# Mutating a minibinder against a YjgF-like protein

The target is a YjgF-like protein from leotiomyceta.

Target sequence: MKKYHSTTSPFEQRIGYYRAVRHGQQIFVSGTTAVDPTSPPSAPKILFPGDARQQAQVALTECIKAVQALGGKGAESIVRVRMFVARNDICGDVGEGFRQVLGKQNGEEFGAAATMIVVHDGFIDRDMLVEIEVDAIV

Starting binder sequence: GKPLDFLIFNVKDKETGFTATIILKSFQNKKGKWVYRVNVFLVKGKESKKVYSKASKDDKEILAKFESLKKAAKKGSELIKKLAKKAGFN

The two are predicted to dock like this:
Amino acid sequence: MKKYHSTTSPFEQRIGYYRAVRHGQQIFVSGTTAVDPTSPPSAPKILFPGDARQQAQVALTECIKAVQALGGKGAESIVRVRMFVARNDICGDVGEGFRQVLGKQNGEEFGAAATMIVVHDGFIDRDMLVEIEVDAIV
Amino acid sequence: GKPLDFLIFNVKDKETGFTATIILKSFQNKKGKWVYRVNVFLVKGKESKKVYSKASKDDKEILAKFESLKKAAKKGSELIKKLAKKAGFN
Repeated sequence: MKKYHSTTSPFEQRIGYYRAVRHGQQIFVSGTTAVDPTSPPSAPKILFPGDARQQAQVALTECIKAVQALGGKGAESIVRVRMFVARNDICGDVGEGFRQVLGKQNGEEFGAAATMIVVHDGFIDRDMLVEIEVDAIV
Repeated sequence: GKPLDFLIFNVKDKETGFTATIILKSFQNKKGKWVYRVNVFLVKGKESKKVYSKASKDDKEILAKFESLKKAAKKGSELIKKLAKKAGFN
């Protein structure tokens, strides 16, 4: 039986999707951007415009929280990360945000499989620089 | 032990131009034991360096360290200057 996690994010309400879905030991987190969760669905606001590193931090943090909300171990449970980036010239900034949040820890077995792809034509809001989805296994 | 909440704090220091990012995370080591780590990154322009890292199996110790670093970074530039100098970051 599927279990669902919702937040106050305006796009969940506008589009009609869940932040994350769990089935058995697997947790799937929807594509997540640095949207301000307090902004209204009619006027969503993107945090840190122009700052892809901090947008990646926010998106990854929300993914981690969603994993925890469905009974995962947070960052430890994440096995797969997909990062969709608005432009080639900000891939380094997104990569640094990823490194800071989920990057390998020297001397420890910690990390996730990751994909980074630049998308043509960007996202549904021009201030969105990165969208991140994760899969977790508990 | 158990996982801790993921914590992150960013502050831009106007005097030095650095942004300090302070992160607390938890993960399991090779023996399955919970480890709690606080990292500090200094970022200026396109350059980023991890300038502090501390790990412990004591979650209260790492939470206290996270709060201490956050408080020091909010207070002024002295922590950031010290860490930048130690790391050789201009």

All structures and mutation effects described here come from computational predictions, not measurements.

## Trial 1: K25F

K25F ranks far lower than the starting design, which remains the parent (the best design so far, on which each trial builds). In the binder's second strand, K25 hydrogen-bonds to the backbone of target Q100 and V101 and rests against Q105. Phenylalanine cannot donate those bonds, which may explain why the variant has no reliable predicted placement.

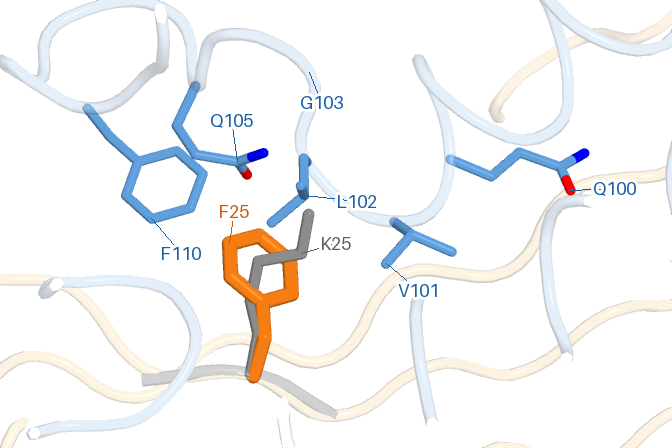
K25F near target Q100, V101 and Q105, with the old side chain gray, the new one orange and target residues blue. The close-ups each come from a single predicted structure, whose polar contacts are dashed; the description keeps to bonds found in a majority of the models.

## Trial 2: F41L+V43P

With F41L+V43P, the modelled interface deteriorates sharply. In the parent's third strand, F41 lies against target R99 and Q100, and V43 against target R53. The variant cannot be placed with confidence. Leucine offers less surface and proline may disrupt the strand, but their effects are not separated.

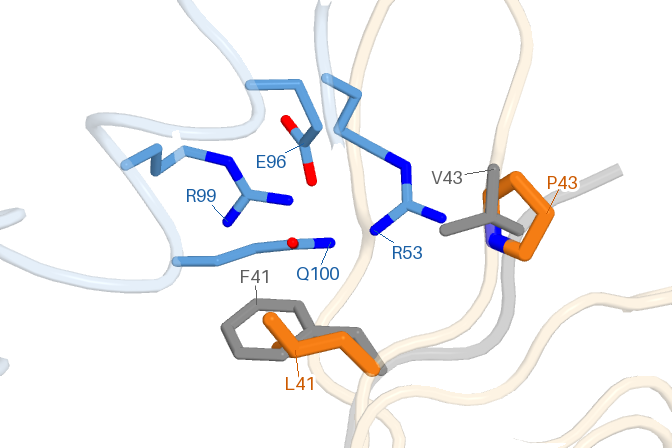
F41L+V43P with target R53, E96, R99 and Q100.

## Trial 3: K25L

K25L is predicted to weaken binding greatly. Leucine touches target N106 but makes none of lysine's backbone bonds. The binder shifts, losing contacts with target E76, E108 and E109. As with phenylalanine, hydrophobic bulk seems a poor substitute for a charged hydrogen-bond donor.

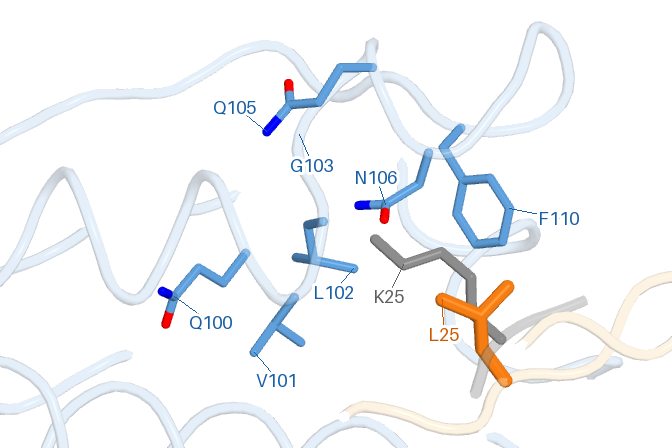
K25L beside target Q100, V101, Q105 and N106.

## Trial 4: R37H

R37H ranks about level with the parent and is not kept. At this third-strand position, both arginine and histidine hydrogen-bond to target Q105, which may be why the shorter side chain is tolerated.

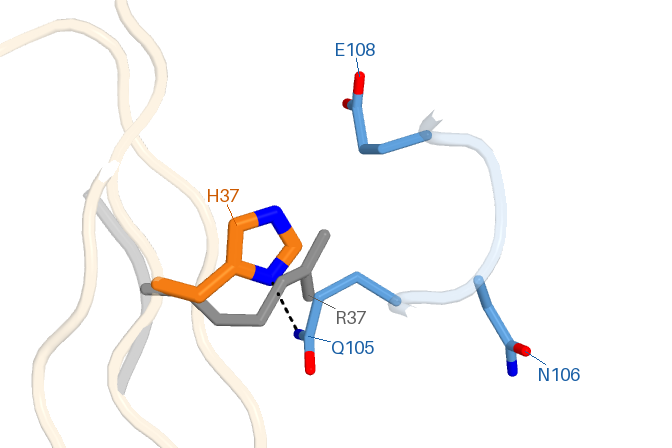
R37H with target Q105, N106 and E108.

## Trial 5: T21A+F27Y

The modelled interface improves with T21A+F27Y, which becomes the parent. Both mutations lie in the second strand. A21 gives up threonine's hydrogen bond to target R53, while Y27 keeps the ring's contact with target F110 but not Q105 or E108. Elsewhere, binder N10 gains a hydrogen bond to target R53, and binder K25 a salt bridge to target E108. These gains may outweigh the losses, though neither mutation can be credited alone.

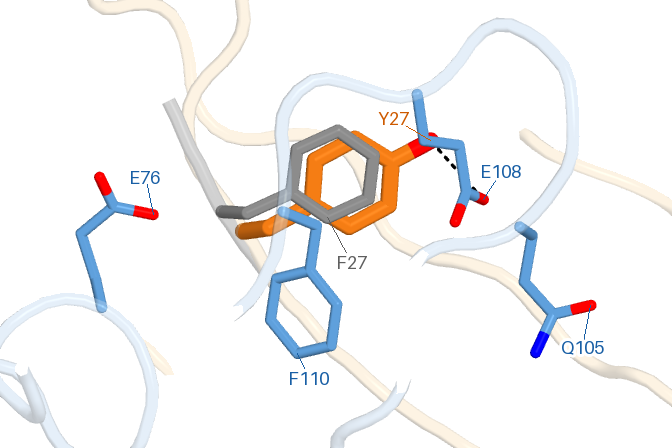
F27Y near target Q105, E108 and F110.

## Trial 6: S48P

S48P is expected to hurt badly and is dropped. The fourth-strand serine hydrogen-bonds to E96 and Q100 on a target helix. Proline removes the hydroxyl and may distort the strand, and no dependable binding arrangement emerges.

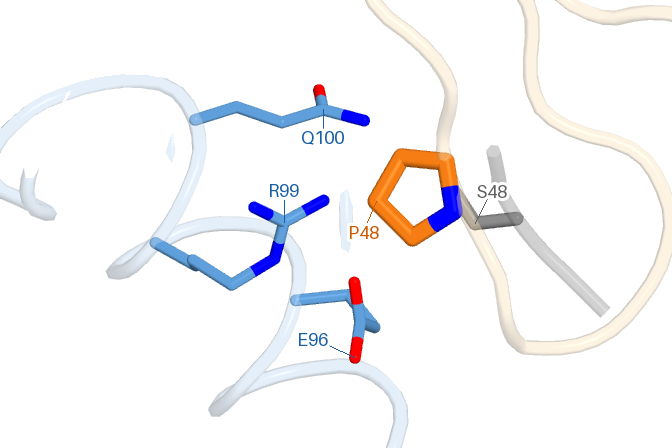
S48P beside target E96, R99 and Q100.

## Trial 7: I8Q+S48R

I8Q+S48R ranks far below the parent. It replaces both the first-strand isoleucine lying against target Q57 and the serine bonded to target E96 and Q100. Arginine may be too long for serine's site, but the binder's placement is uncertain and either mutation could be responsible.

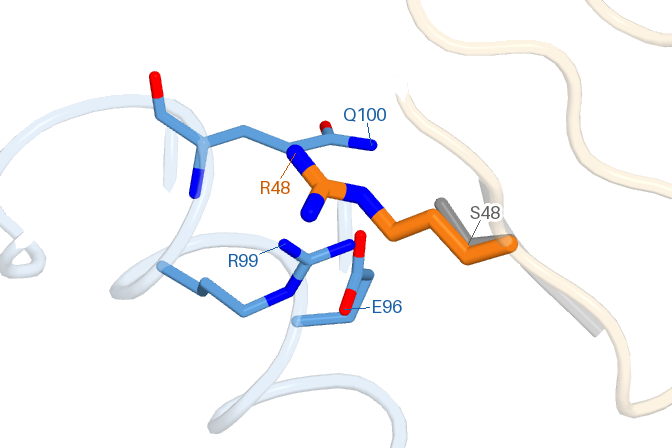
S48R with target E96, R99 and Q100.

## Trial 8: N10A

The modelled interaction gets much weaker with N10A, so the parent stands. From the first strand, N10 hydrogen-bonds to target R53, Q54 and Q57. Alanine has no polar side chain and the variant finds no convincing position, suggesting that the amide anchors this end of the interface.

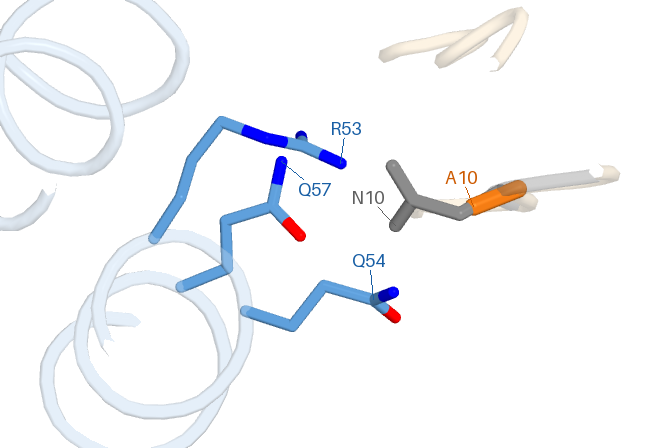
N10A facing target R53, Q54 and Q57.

## Trial 9: N10D+T19S

N10D+T19S ranks lower and is set aside. Aspartate, close to asparagine in shape, keeps the hydrogen bond to target Q57 and forms a salt bridge with R53. Binder position 19, in the second strand, only grazes target R53 before and after. Farther away, binder K25 loses its salt bridge to target E108, which may contribute; the local contacts do not explain the decline.

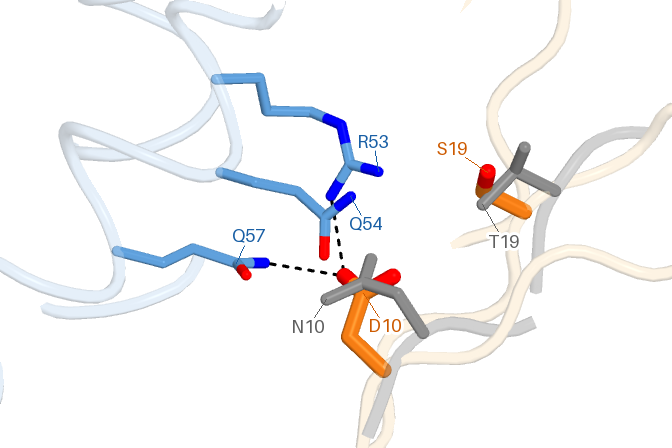
N10D+T19S near target R53, Q54 and Q57.

## Trial 10: F6A

F6A is predicted to strengthen binding and is carried forward. The loop phenylalanine contacts target I64, A75, V101 and F110, whereas alanine reaches only I64. Binder I23 now meets target Q100 and binder K25 bonds to the backbone of target G103, although salt bridges to target E108 are lost. Removing the ring may let the sheet settle more favorably.

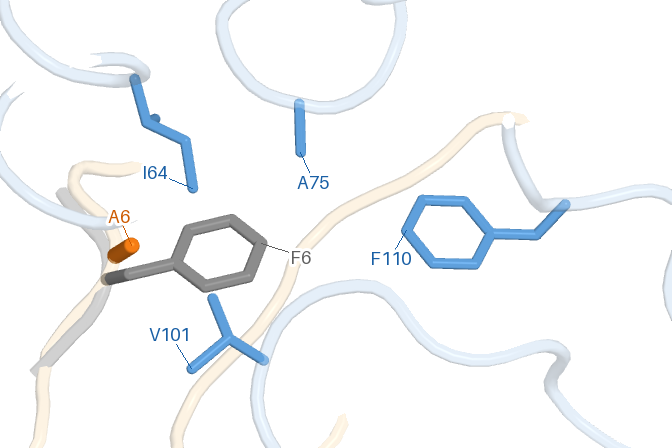
F6A with target I64, A75, V101 and F110.

## Trial 11: L4A+N39G

With L4A+N39G the modelled interface deteriorates, and the parent is retained. Binder L4, in a loop, and N39, in the third strand, only brush target Q68 and Q105 respectively; their replacements make no lasting contact. Binder K25 loses its bond to target G103. Glycine may loosen the strand, but its effect is not isolated.

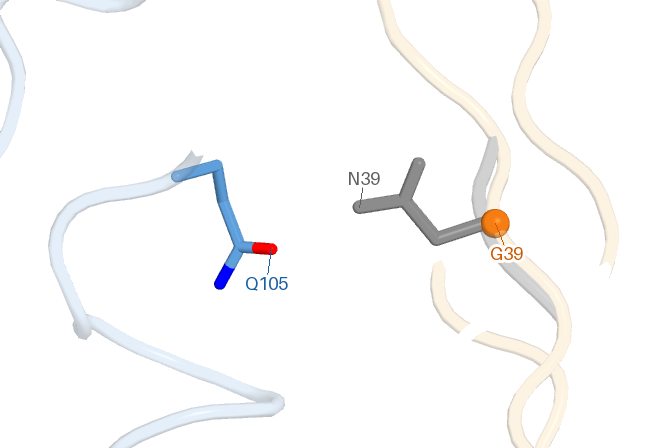
N39G near target Q105.

## Trial 12: L4M

L4M leaves the modelled interaction essentially unchanged and is not adopted. Methionine, like leucine, only skims target Q68 from the loop. Binder K25 trades one backbone partner, target G103, for another, V101.

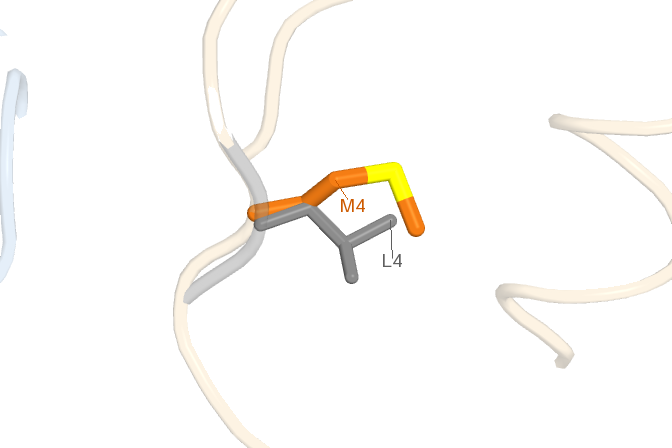
L4M, with no target residue close enough to be drawn.

## Trial 13: N10K

N10K is expected to hurt severely. The parent's asparagine bonds to target R53 and Q57, while the variant has no trustworthy placement. Lysine is longer and would bring positive charge toward target R53, so both size and charge may count against it. The binder keeps N10.

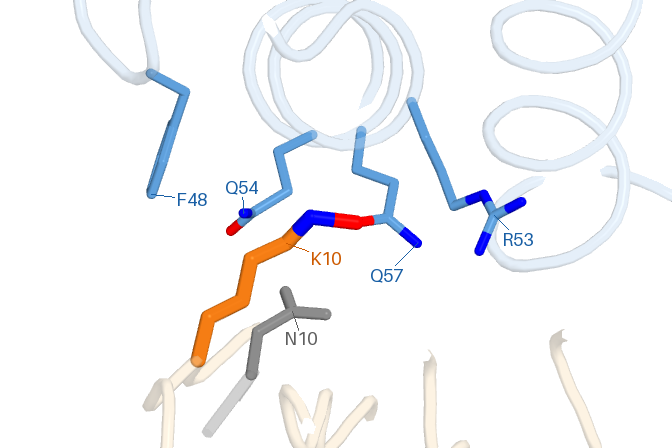
N10K beside target R53, Q54 and Q57.

## Trial 14: D5E+Y27K

D5E+Y27K ranks far lower and is discarded. Binder loop position 5 exchanges a hydrogen bond to target Q68 for a salt bridge with K65. Binder Y27 lies against target Q105, E108 and F110; lysine instead touches target E76 and F110 and bonds to the E109 backbone. Losing the aromatic ring, or binder K25's bond to target G103, may cost more than these contacts return.

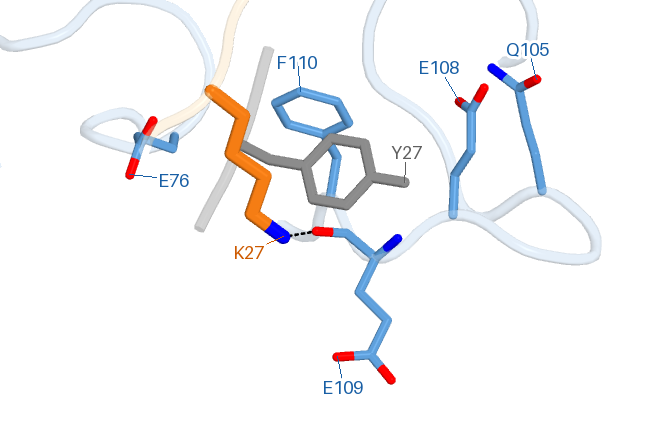
Y27K with target E76, E108, E109 and F110.

## Trial 15: N10W+K25I

N10W+K25I makes the modelled interaction far weaker than the parent's. It removes the side chains that bond to target R53 and Q57 and to the target G103 backbone, and the binder's position becomes uncertain. Earlier single mutations show that both sites are sensitive, so either change might suffice.

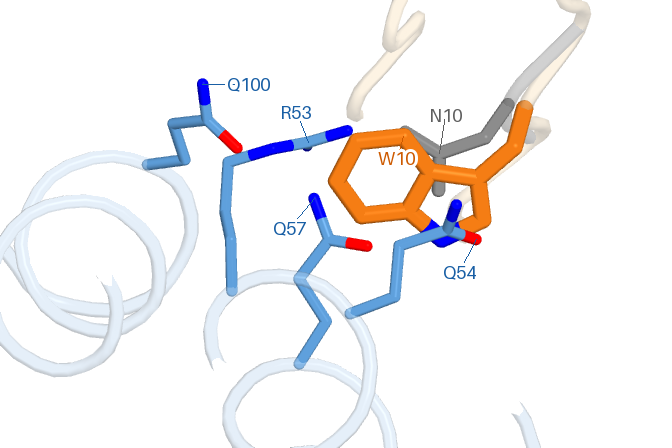
N10W near target R53, Q54 and Q57.

## Trial 16: K25R+F66Y

K25R+F66Y ranks higher and becomes the parent. Where lysine bonds to the target G103 backbone and touches F110, arginine bonds to the backbones of target R99, V101 and G103, lies against V101, Q105 and F110, and forms a salt bridge with E108. Its broad guanidinium group appears well suited to the carbonyls where this target helix ends. Binder K30 and R37 also gain salt bridges, to target E109 and E108 respectively.

Position 66, in the binder's first helix, has no persistent target contact with either side chain. The contacts point toward K25R, but it is not tested alone.

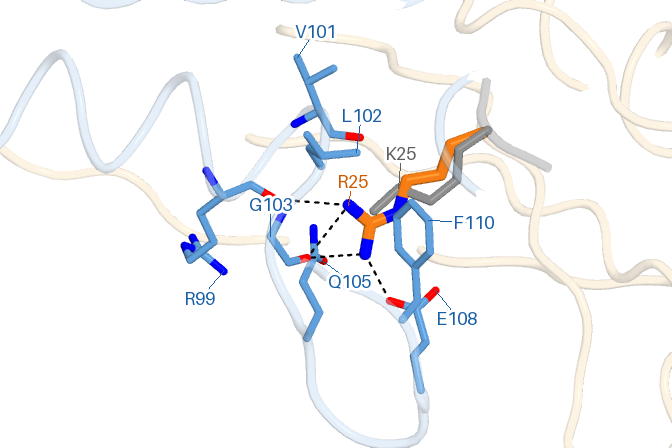
K25R with target R99, V101, G103, E108 and F110.

## Trial 17: R25H+F41N

The modelled interface deteriorates greatly with R25H+F41N, and neither mutation is kept. Histidine loses arginine's network and only grazes target A75, Q105 and F110. N41 still touches target Q100, as phenylalanine does. Histidine's short reach and mostly neutral ring are plausible causes, though F41N may contribute.

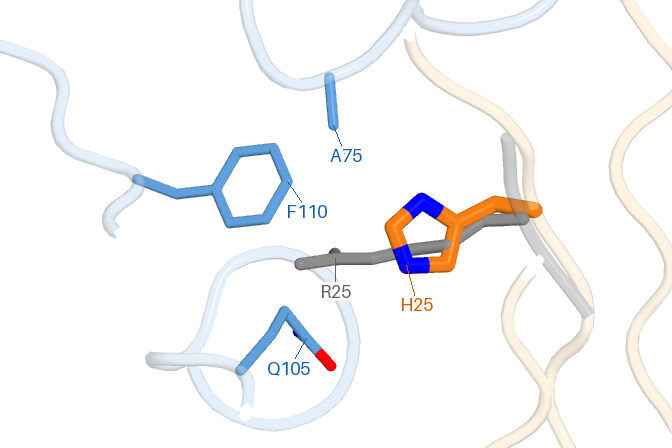
R25H near target A75, Q105 and F110.

## Trial 18: F41E

F41E is predicted to weaken binding substantially, so the parent stays. Glutamate keeps the contact with target Q100, adds a hydrogen bond to it and forms a salt bridge with R99, but also sits close to negatively charged target E96. Binder S48 loses its hydrogen bond to target Q100. Repulsion and the loss of aromatic surface may outweigh the new polar contacts.

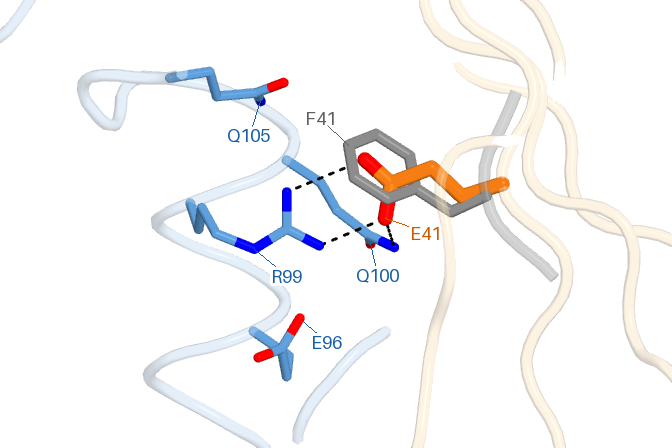
F41E beside target E96, R99 and Q100.

## The final design: F6A+T21A+K25R+F27Y+F66Y

The best design is the one from trial 16. It ranks far higher than the start, and its interface is predicted with confidence.

Final binder sequence: GKPLDALIFNVKDKETGFTAAIILRSYQNKKGKWVYRVNVFLVKGKESKKVYSKASKDDKEILAKYESLKKAAKKGSELIKKLAKKAGFN

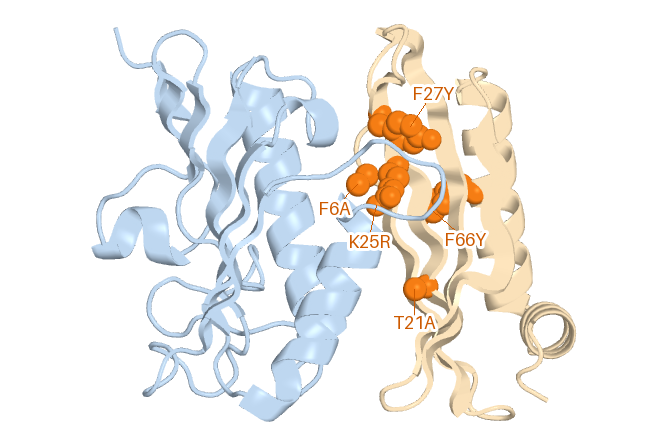
The final complex, with the target pale blue, the binder pale orange and side chains that differ from the start as orange spheres.

## What this target wants from a binder

The predictions favor a binder sheet with two polar anchors. Position 25 needs a long, positive hydrogen-bond donor, arginine in the best design, to reach the target backbone from R99 to G103. Position 10 does best with asparagine against target R53, Q54 and Q57.

Around these anchors, the predictions favor phenylalanine at binder position 41 against target Q100 and alanine over phenylalanine at position 6. With less direct evidence, they also favor serine at binder position 48 beside target E96 and Q100, and an aromatic ring at binder position 27 against target F110.

On the binder, they argue against hydrophobic residues at 25, alanine or lysine at 10, negative charge at 41 and proline in the contacting strands. A new salt bridge alone is no assurance of stronger predicted binding.